The target is ketohydroxyglutarate aldolase from Accumulibacter sp., possibly a single domain of it.

Target sequence: MDEAQVQSVIVTIDDAHLADIQSVAHRLGAAGLQVSRVMSTIGIIAGRAPASSIAHLKAVRGVLEIEADREMHAFGGAE

Starting nanobody, numbered sequentially along the chain: QVQLQQSGGGLVQAGGSLRLSCAASGRTSSIIYIGWFRQAPGKEREFVGGINLRSDRTTYADSVRGRFTISRDDAKATVYLQMNSLKPEDTAVYYCATLTIRSGGRLDDAFDIWGQGTQVTVSS

Backbone model:
Amino acid sequence: MDEAQVQSVIVTIDDAHLADIQSVAHRLGAAGLQVSRVMSTIGIIAGRAPASSIAHLKAVRGVLEIEADREMHAFGGAE
Amino acid sequence: QVQLQQSGGGLVQAGGSLRLSCAASGRTSSIIYIGWFRQAPGKEREFVGGINLRSDRTTYADSVRGRFTISRDDAKATVYLQMNSLKPEDTAVYYCATLTIRSGGRLDDAFDIWGQGTQVTVSS
């Protein structure tokens, strides 16, 4: 079941909420993110979540972008 | 599966400039963020700045804002730290490090892949 797949998730926090990133982390936790680390200096929250929760997490106030393992691209193209 | 190779650094007079390079190899598409850190002798490692490779957002520590600039060259899978108006207090070993997506319980450290470090020495 795809619901059973828990994914590593990186959440980028928007500039307006960098000063209260711990509140954003709390809201993400309430929405189903298993928060692993809050990196307040760089505005990133790392954690794990079921694939089915990603859409709900994206709607949390303060979230600019959410990226999961299988959708990541940085340098170069997809393999 | 990701490796980081640093280059650049050296000795420079106060007011001078240096550019550090951080070249990534391996599974580079998994890299989300590249950060720069520095550690002076007897001090804790401190964040210098970084770039989110998905959004292009850069972030800088207050101590370097306006003097240091981070840029990227995707063809070379390389991130640069341009350091201008250098001061003696910028003397440190500089590291680049990456944040990647990992599964499982290896999330004790936000940055899991580190370059080898490069010495920057700023003389007065």
């Amino acid at each position: 079941m795809d619901e059973a797949q828990v994914q590593s998730v990186i959440v980028t926090i928007d500039d307006a909420h960098l000063a209260d990133i711990q509140s954003v982390a709390h809201r993400l936790g309430a929405a189903g993110l298993q928060v692993s680390r809050v990196m307040s200096t760089i505005g990133i929250i790392a954690g794990r979540a079921p694939a089915s929760s990603i859409a709900h997490l994206k709607a949390v106030r303060g979230v600019l972008e959410i990226e999961a393992d299988r959708e990541m691209h940085a340098f170069g193209g997809a393999e | 599966q990701v490796q980081l190779q640093q280059s650049g650094g050296g000795l420079v007079q106060a007011g001078g400039s240096l550019r550090l390079s951080c070249a990534a190899s391996g599974r580079t598409s998994s890299i989300i963020y590249i950060g720069w850190f520095r550690q002076a002798p007897g001090k804790e490692r401190e964040f210098v700045g970084g770039i989110n490779l998905r959004s292009d957002r850069t972030t800088y520590a207050d101590s370097v804002r306006g003097r240091f600039t981070i840029s990227r060259d995707d063809a070379k899978a390389t991130v640069y730290l341009q350091m201008n108006s250098l001061k003696p207090e910028d003397t440190a070993v500089y590291y680049c490090a990456t944040l990647t997506i990992r599964s499982g319980g290896r999330l004790d450290d936000a940055f899991d892949i580190w370059g080898q470090g490069t010495q920057v020495t700023v003389s007065s």

Every structure and outcome here is computed, and nothing has been measured.

The first trial changes the nanobody's arginine 27 to asparagine and alanine 110 to tryptophan. Predicted affinity is about the same, so the starting design remains the reference. Arg27 in CDR1 has no stable contact, while Ala110 in CDR3 rests against target Met39. The variant cannot be placed reliably on the target, so what the large tryptophan does there is unknown.

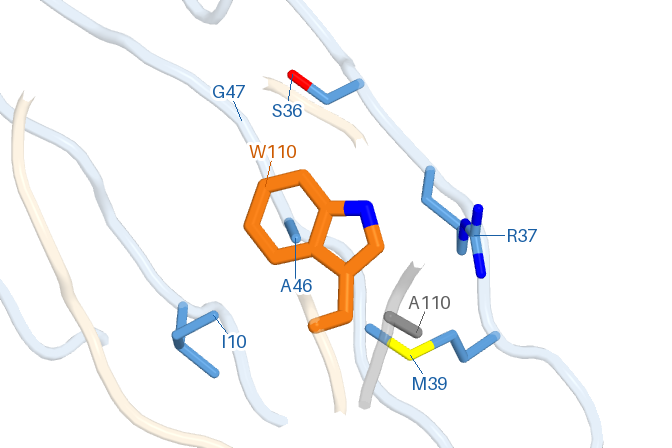
Alanine 110 to tryptophan near target Arg37 and Met39, with the old side chain gray, the new one orange and target residues blue, as in all close-ups. In every panel, a dashed line is a polar contact in that particular model; the text goes by what most predictions agree on, which may be fewer bonds.

Trial 2 takes serine 55 to alanine in CDR2 and isoleucine 101 to proline in CDR3. The pair is predicted to boost binding greatly and becomes the reference. Ser55 has no lasting contact, and Ala55 only grazes target Thr12 and Leu64. Ile101 spreads across target Ser8, Val9, Ile10, Ala68, Asp69 and Met72, whereas Pro101 sits against Ile10 and Ala46.

The nanobody also shifts. Its Thr28, Ile31 and Leu53 leave target Phe75, while its Ile32 reaches target Glu67, its Arg57 reaches target Leu18, and its Arg106 backbone hydrogen-bonds to target Arg37. Proline restricts the backbone and may favor a loop shape suited to this pose, though the two mutations cannot be credited separately.

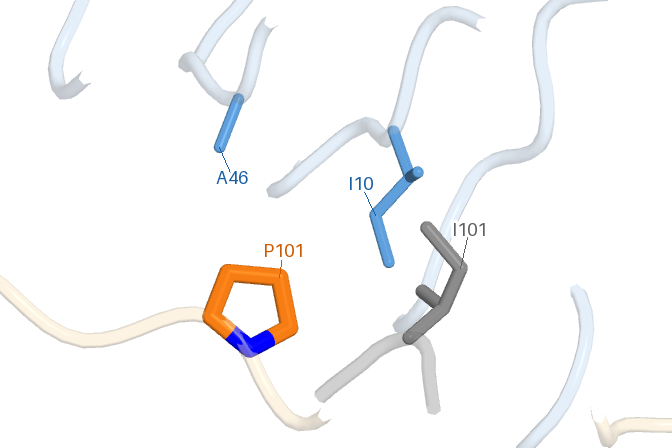
Isoleucine 101 to proline beside target Ile10 and Ala46, with the old binder laid onto the new pose.

In trial 3, isoleucine 32 goes to asparagine, and predicted affinity is far lower. This CDR1 isoleucine lies against target Ile10 and Glu67, and with asparagine no dependable pose emerges. A polar amide is probably a poor substitute for hydrocarbon next to the target's isoleucine.

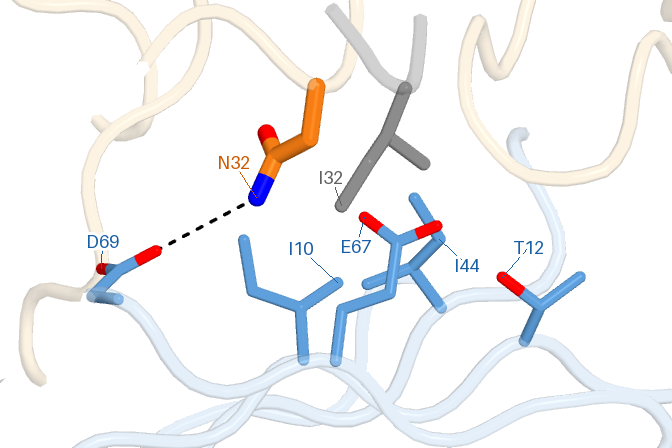
Isoleucine 32 to asparagine near target Ile10 and Glu67.

Trial 4 combines tyrosine 33 to phenylalanine with arginine 106 to isoleucine. The predicted effect is positive, and both are carried into the new reference. Phe33 keeps the tyrosine's contacts with target Ile42 and Ile44, and shedding the hydroxyl plausibly suits these nonpolar partners. Arg106 hydrogen-bonds to target Arg37 through its backbone, while Ile106 has no steady partner in this model.

Elsewhere in CDR3, Pro101 gains target Glu67 and Asp69, and Arg102 also meets Asp69. The nanobody's Leu99 and Pro101 lose target Ile10, and its Leu107 loses target Ile42. Either mutation could account for the gain.

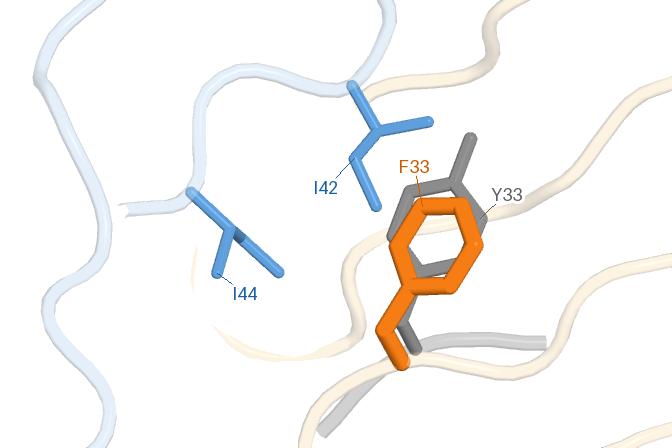
Tyrosine 33 to phenylalanine beside target Ile42 and Ile44.

Glycine 104 to asparagine, the mutation in trial 5, is predicted to diminish binding. The CDR3 glycine makes a backbone hydrogen bond to target Ser36. Asparagine instead touches target Ser8 and Ala46 and hydrogen-bonds to the Gly47 backbone, while the nanobody's Arg102 loses target Asp69. The new contacts apparently do not repay the old ones, perhaps because the loop needs glycine's flexibility here.

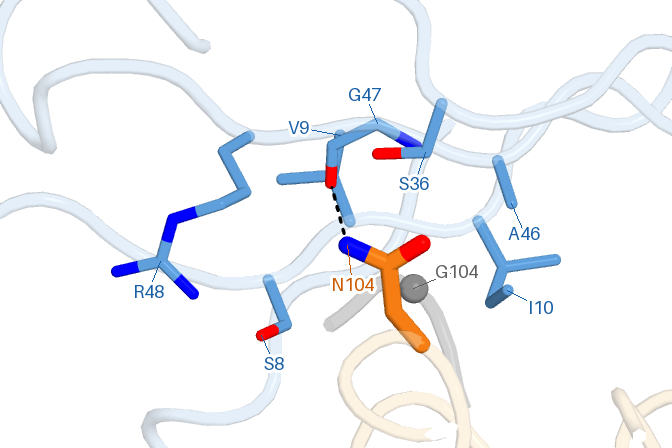
Glycine 104 to asparagine among target Ser8, Ser36, Ala46 and Gly47.

For trial 6, arginine 57 to asparagine, the predicted effect is strongly negative. Arg57 in CDR2 forms a salt bridge with target Asp15, hydrogen-bonds to the Ile13 backbone and leans on Leu18. The variant has no trustworthy pose. Asparagine can hydrogen-bond, but it likely lacks the reach and charge this site calls for.

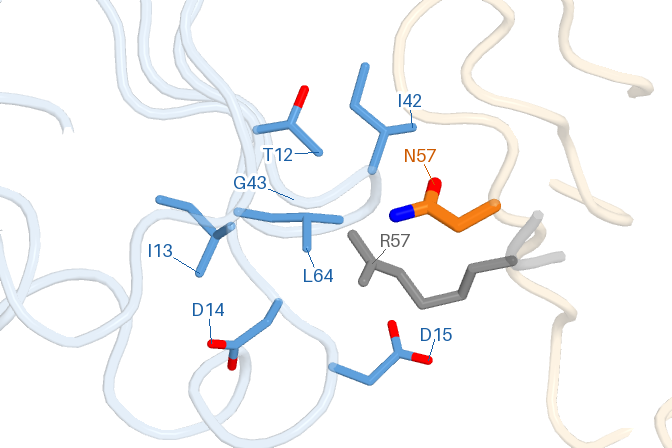
Arginine 57 to asparagine near target Ile13 and Asp15.

Trial 7 makes two CDR2 mutations, asparagine 52 to glutamine and arginine 54 to asparagine, and predicted affinity is much lower. In the reference, Asn52 hydrogen-bonds to target Thr12, and Arg54 lies along target Glu67 in a salt bridge. The variant's placement is uncertain. Lengthening one side chain and neutralizing the other could each do harm.

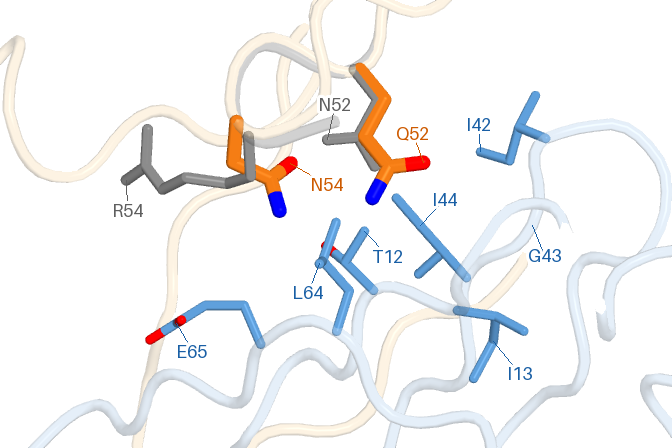
Asparagine 52 to glutamine and arginine 54 to asparagine near target Thr12 and Leu64, with the variant laid onto the earlier pose.

Trial 8 changes only arginine 54 to serine, which is predicted to diminish binding sharply. Serine still hydrogen-bonds to target Glu67, but the salt bridge and packing are gone. The nanobody's Thr59 and Gly105 also lose target Thr41 and Ser8, respectively. Its Pro101 regains target Ile10 and its Arg102 forms a salt bridge with target Asp69, without making up the loss. A neutral hydrogen bond seems no replacement for a long, charged side chain at 54.

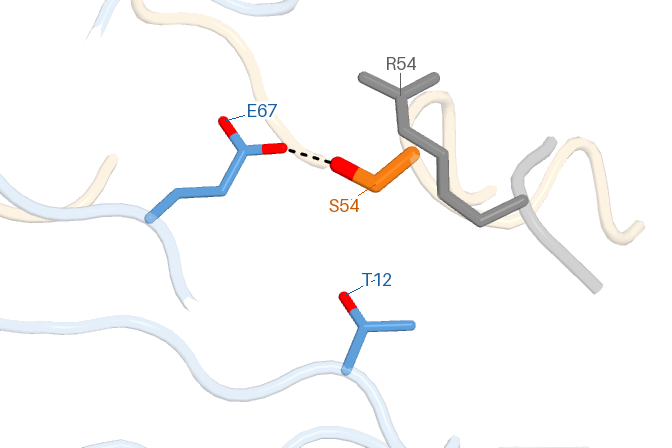
Arginine 54 to serine beside target Thr12 and Glu67.

With arginine 57 to alanine and aspartate 109 to glutamate, trial 9 has far lower predicted affinity, and no convincing pose is found. Asp109 in CDR3 only brushes target Arg37, and glutamate preserves its charge. Alanine, however, cannot reproduce the arginine's links to target Ile13, Asp15 and Leu18. Given trial 6, position 57 is the likelier cause.

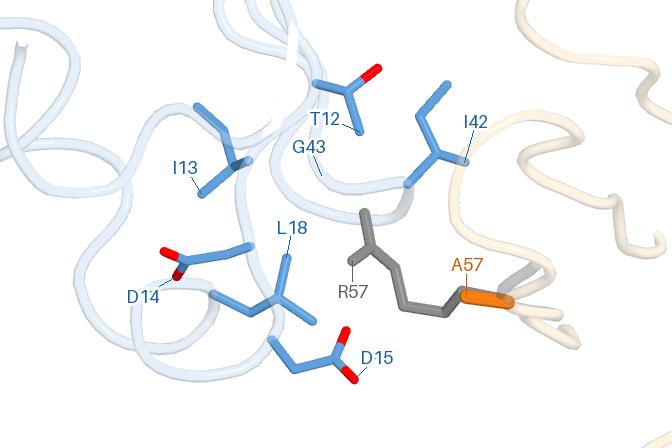
Arginine 57 to alanine near target Ile13, Asp15 and Leu18, with the variant laid onto the earlier pose.

Trial 10 pairs arginine 54 to asparagine with arginine 102 to histidine. The predicted effect is heavily negative. Like serine, Asn54 trades the salt bridge to target Glu67 for a hydrogen bond. His102 hardly reaches target Asp69, which Arg102 rests against, and the nanobody's Gly105 loses its bond to target Ser8. Both mutations take positive charge away from acidic partners, so both may contribute.

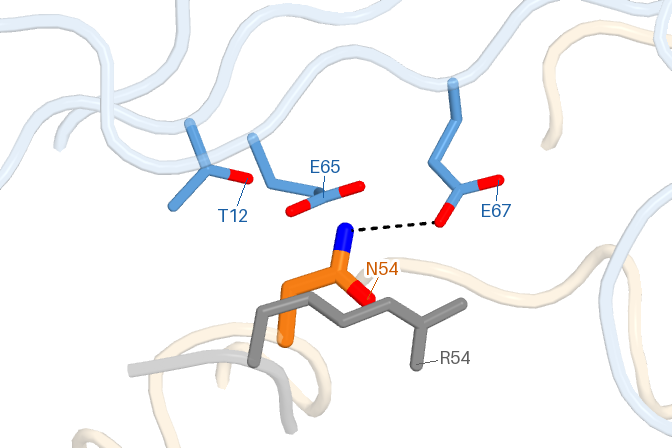
Arginine 54 to asparagine near target Thr12, Glu65 and Glu67.

In trial 11, phenylalanine 33 to methionine and arginine 102 to aspartate are together predicted to diminish binding severely. The complex is too uncertain to read new contacts from. Flexible methionine may cover target Ile42 and Ile44 less well than a flat ring, and aspartate could be repelled by target Asp69, but the trial does not separate these ideas.

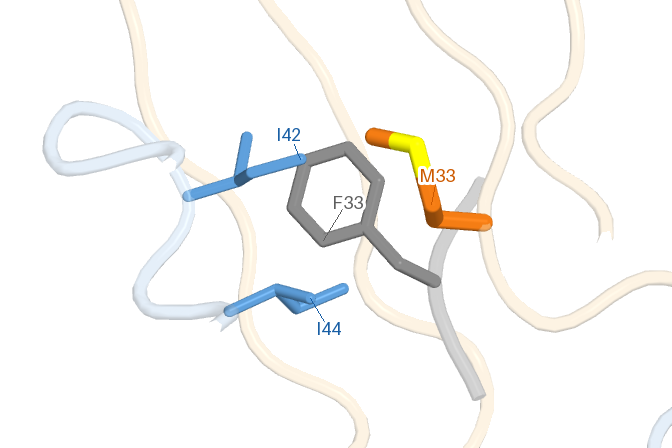
Phenylalanine 33 to methionine beside target Ile42 and Ile44.

Trial 12 turns phenylalanine 111 to asparagine, and predicted affinity is lower. The CDR3 ring lies against target Met39, whereas asparagine finds no stable partner. The pose shifts, moving the nanobody's Leu99 off target Met39 and onto Ile10, and the backbone bonds from its Gly105 and Asp108 to target Ser8 and Arg37 disappear. The ring probably helps seat the whole loop.

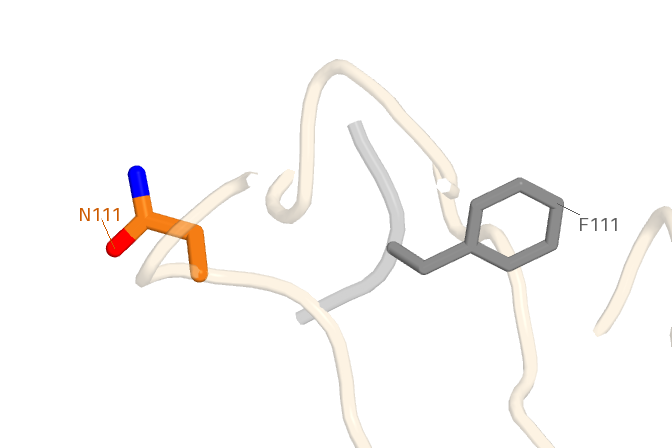
Phenylalanine 111 to asparagine, with the old binder laid onto the new pose and no target residue close enough to draw.

Threonine 59 to proline and glycine 105 to serine make up trial 13, whose predicted effect is negative. The CDR2 residue at 59 exchanges target Thr41 for Ile42. Ser105 keeps the backbone bond to target Ser8 and adds hydrogen bonds to Ser8 and Glu71. The contacts alone do not explain the decline, though either mutation could strain the backbone.

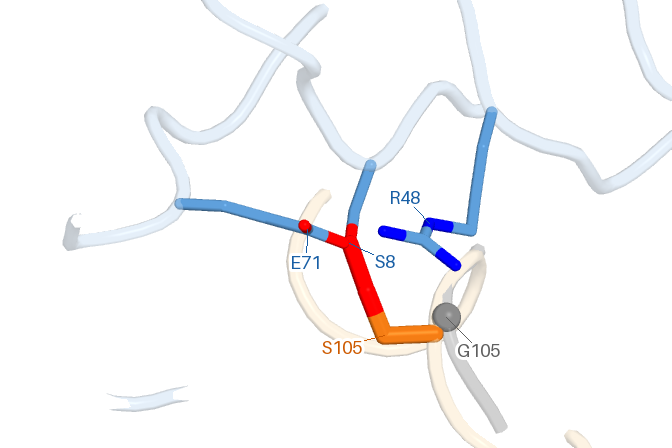
Glycine 105 to serine near target Ser8, Arg48 and Glu71.

Trial 14 introduces threonine 59 to phenylalanine and aspartate 108 to tyrosine, giving lower predicted affinity. Phe59 keeps target Thr41 and adds Ile42, and the nanobody's Arg57 settles against target Asp15. In CDR3, however, Tyr108 only skims target Arg37, to which Asp108 makes a backbone hydrogen bond. Losing that bond and a negative charge near the arginine may outweigh the added packing, although Phe59 could also be responsible.

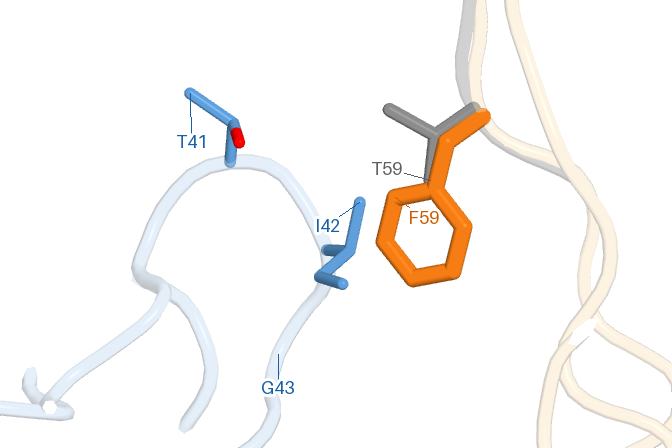
Threonine 59 to phenylalanine beside target Thr41, Ile42 and Gly43.

Trial 15 changes isoleucine 34 to threonine. This is predicted to boost binding, and the variant becomes the reference. Neither residue at this CDR1 position has a steady contact with the target, so the interface offers no explanation. An indirect effect on neighboring Ile32 and Phe33 in the nanobody is possible.

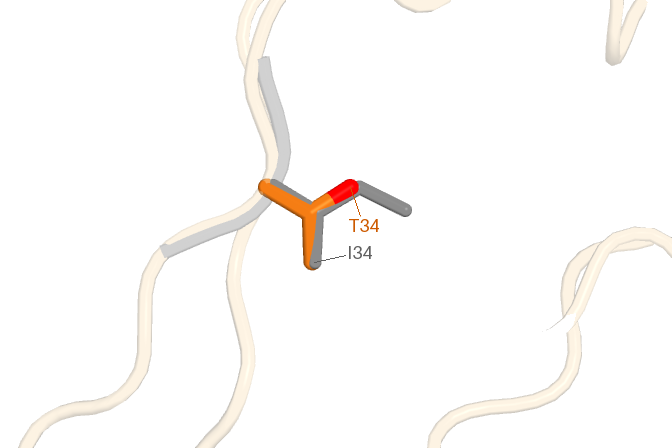
Isoleucine 34 to threonine, with no target residue close enough to draw.

For isoleucine 32 to aspartate with threonine 59 to alanine, in trial 16, predicted affinity is far lower, and no reliable pose results. Aspartate would put a negative charge against target Ile10 and Glu67, a likely mismatch with both that echoes trial 3. Alanine may also give up the threonine's contact with target Thr41.

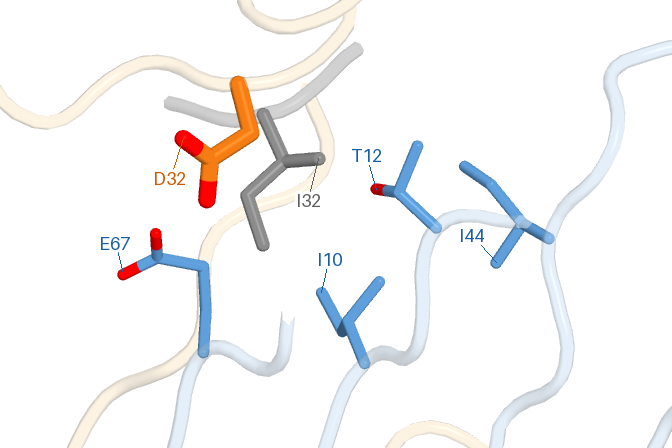
Isoleucine 32 to aspartate near target Ile10 and Glu67.

Trial 17 tests threonine 28 to serine and proline 101 to phenylalanine, with a strongly negative predicted effect. Position 28 in CDR1 stays clear of the target either way. Phe101 keeps target Glu67 and Asp69 but loses Ala68. Further along CDR3, Gly104, Gly105 and Phe111 let go of target Ser36, Ser8 and Met39, respectively. This suggests that proline shapes the loop in a way larger residues do not.

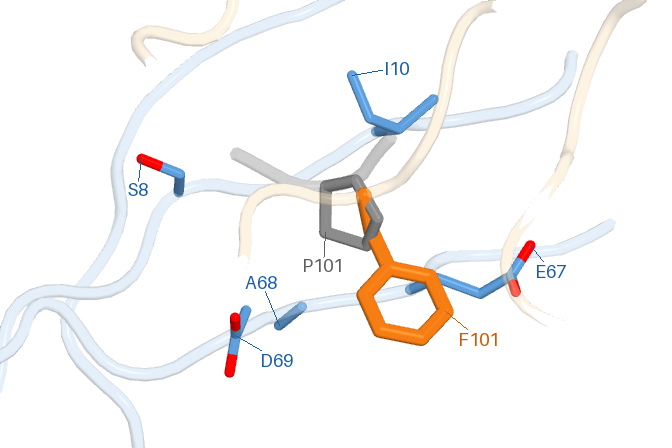
Proline 101 to phenylalanine beside target Glu67, Ala68 and Asp69.

In trial 18, isoleucine 32 to valine and arginine 57 to tryptophan are predicted to diminish binding greatly. The shorter Val32 holds target Ile10 but loses Glu67. Trp57 lies against target Leu18, Ile42 and Gly43, but gives up the salt bridge to Asp15 and the bonds that Arg57 makes in this reference to the Ile13, Ile42 and Gly43 backbones. The nanobody's Asn52 and Thr59 lose target Thr12 and Thr41, while its Phe111 gains target Ile42. Bulk seems unable to replace arginine's polar bonds, though valine may share the blame.

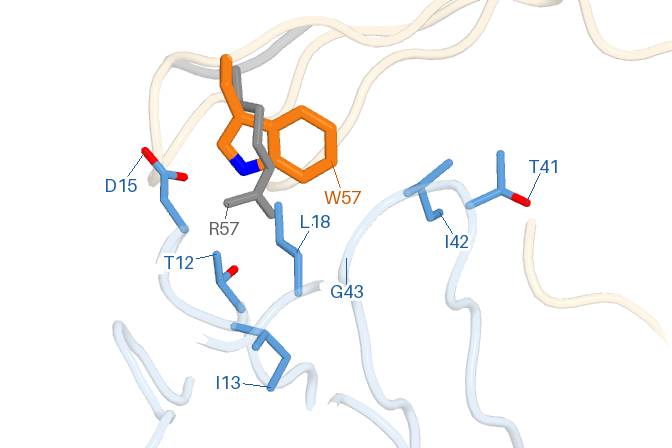
Arginine 57 to tryptophan among target Asp15, Leu18, Ile42 and Gly43.

The best design overall is the reference from trial 15, with a confidently modelled interface and far higher predicted affinity than the start. It carries tyrosine 33 to phenylalanine, isoleucine 34 to threonine, serine 55 to alanine, isoleucine 101 to proline and arginine 106 to isoleucine.

Final sequence: QVQLQQSGGGLVQAGGSLRLSCAASGRTSSIIFTGWFRQAPGKEREFVGGINLRADRTTYADSVRGRFTISRDDAKATVYLQMNSLKPEDTAVYYCATLTPRSGGILDDAFDIWGQGTQVTVSS

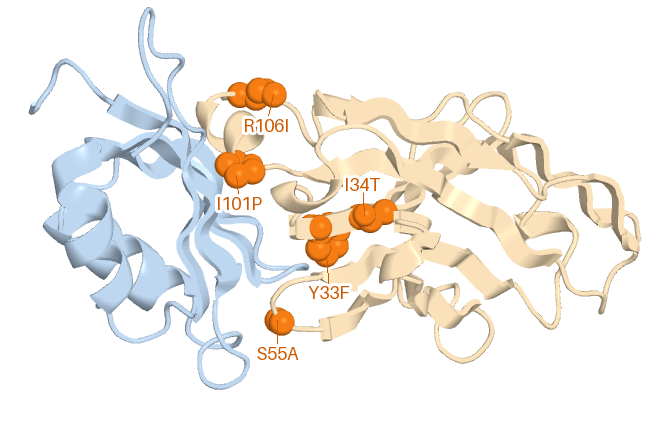
The whole final complex, with the target pale blue, the nanobody pale orange and side chains that differ from the start as orange spheres.

Against this target, the predictions favor long, positively charged side chains facing its acidic residues: nanobody Arg54 at target Glu67, and Arg57 at target Asp15 and the nearby backbone. Arg102 at target Asp69 and Asn52 at target Thr12 also look useful, though neither is tested alone. The target's nonpolar residues favor hydrophobic partners, with nanobody Ile32 on target Ile10, Phe33 and framework Phe47 on target Ile42, and Leu99 and Phe111 on target Met39.

In CDR3, the predictions favor proline at 101 and glycine at 104 and perhaps 105, in a loop whose backbone bonds to target Ser8, Ser36 and Arg37. They also prefer threonine to isoleucine at 34, away from the interface. They argue against neutral replacements at 54 or 57, small polar residues at 32 or 111, and side chains that add contacts at the cost of the loop's backbone bonds.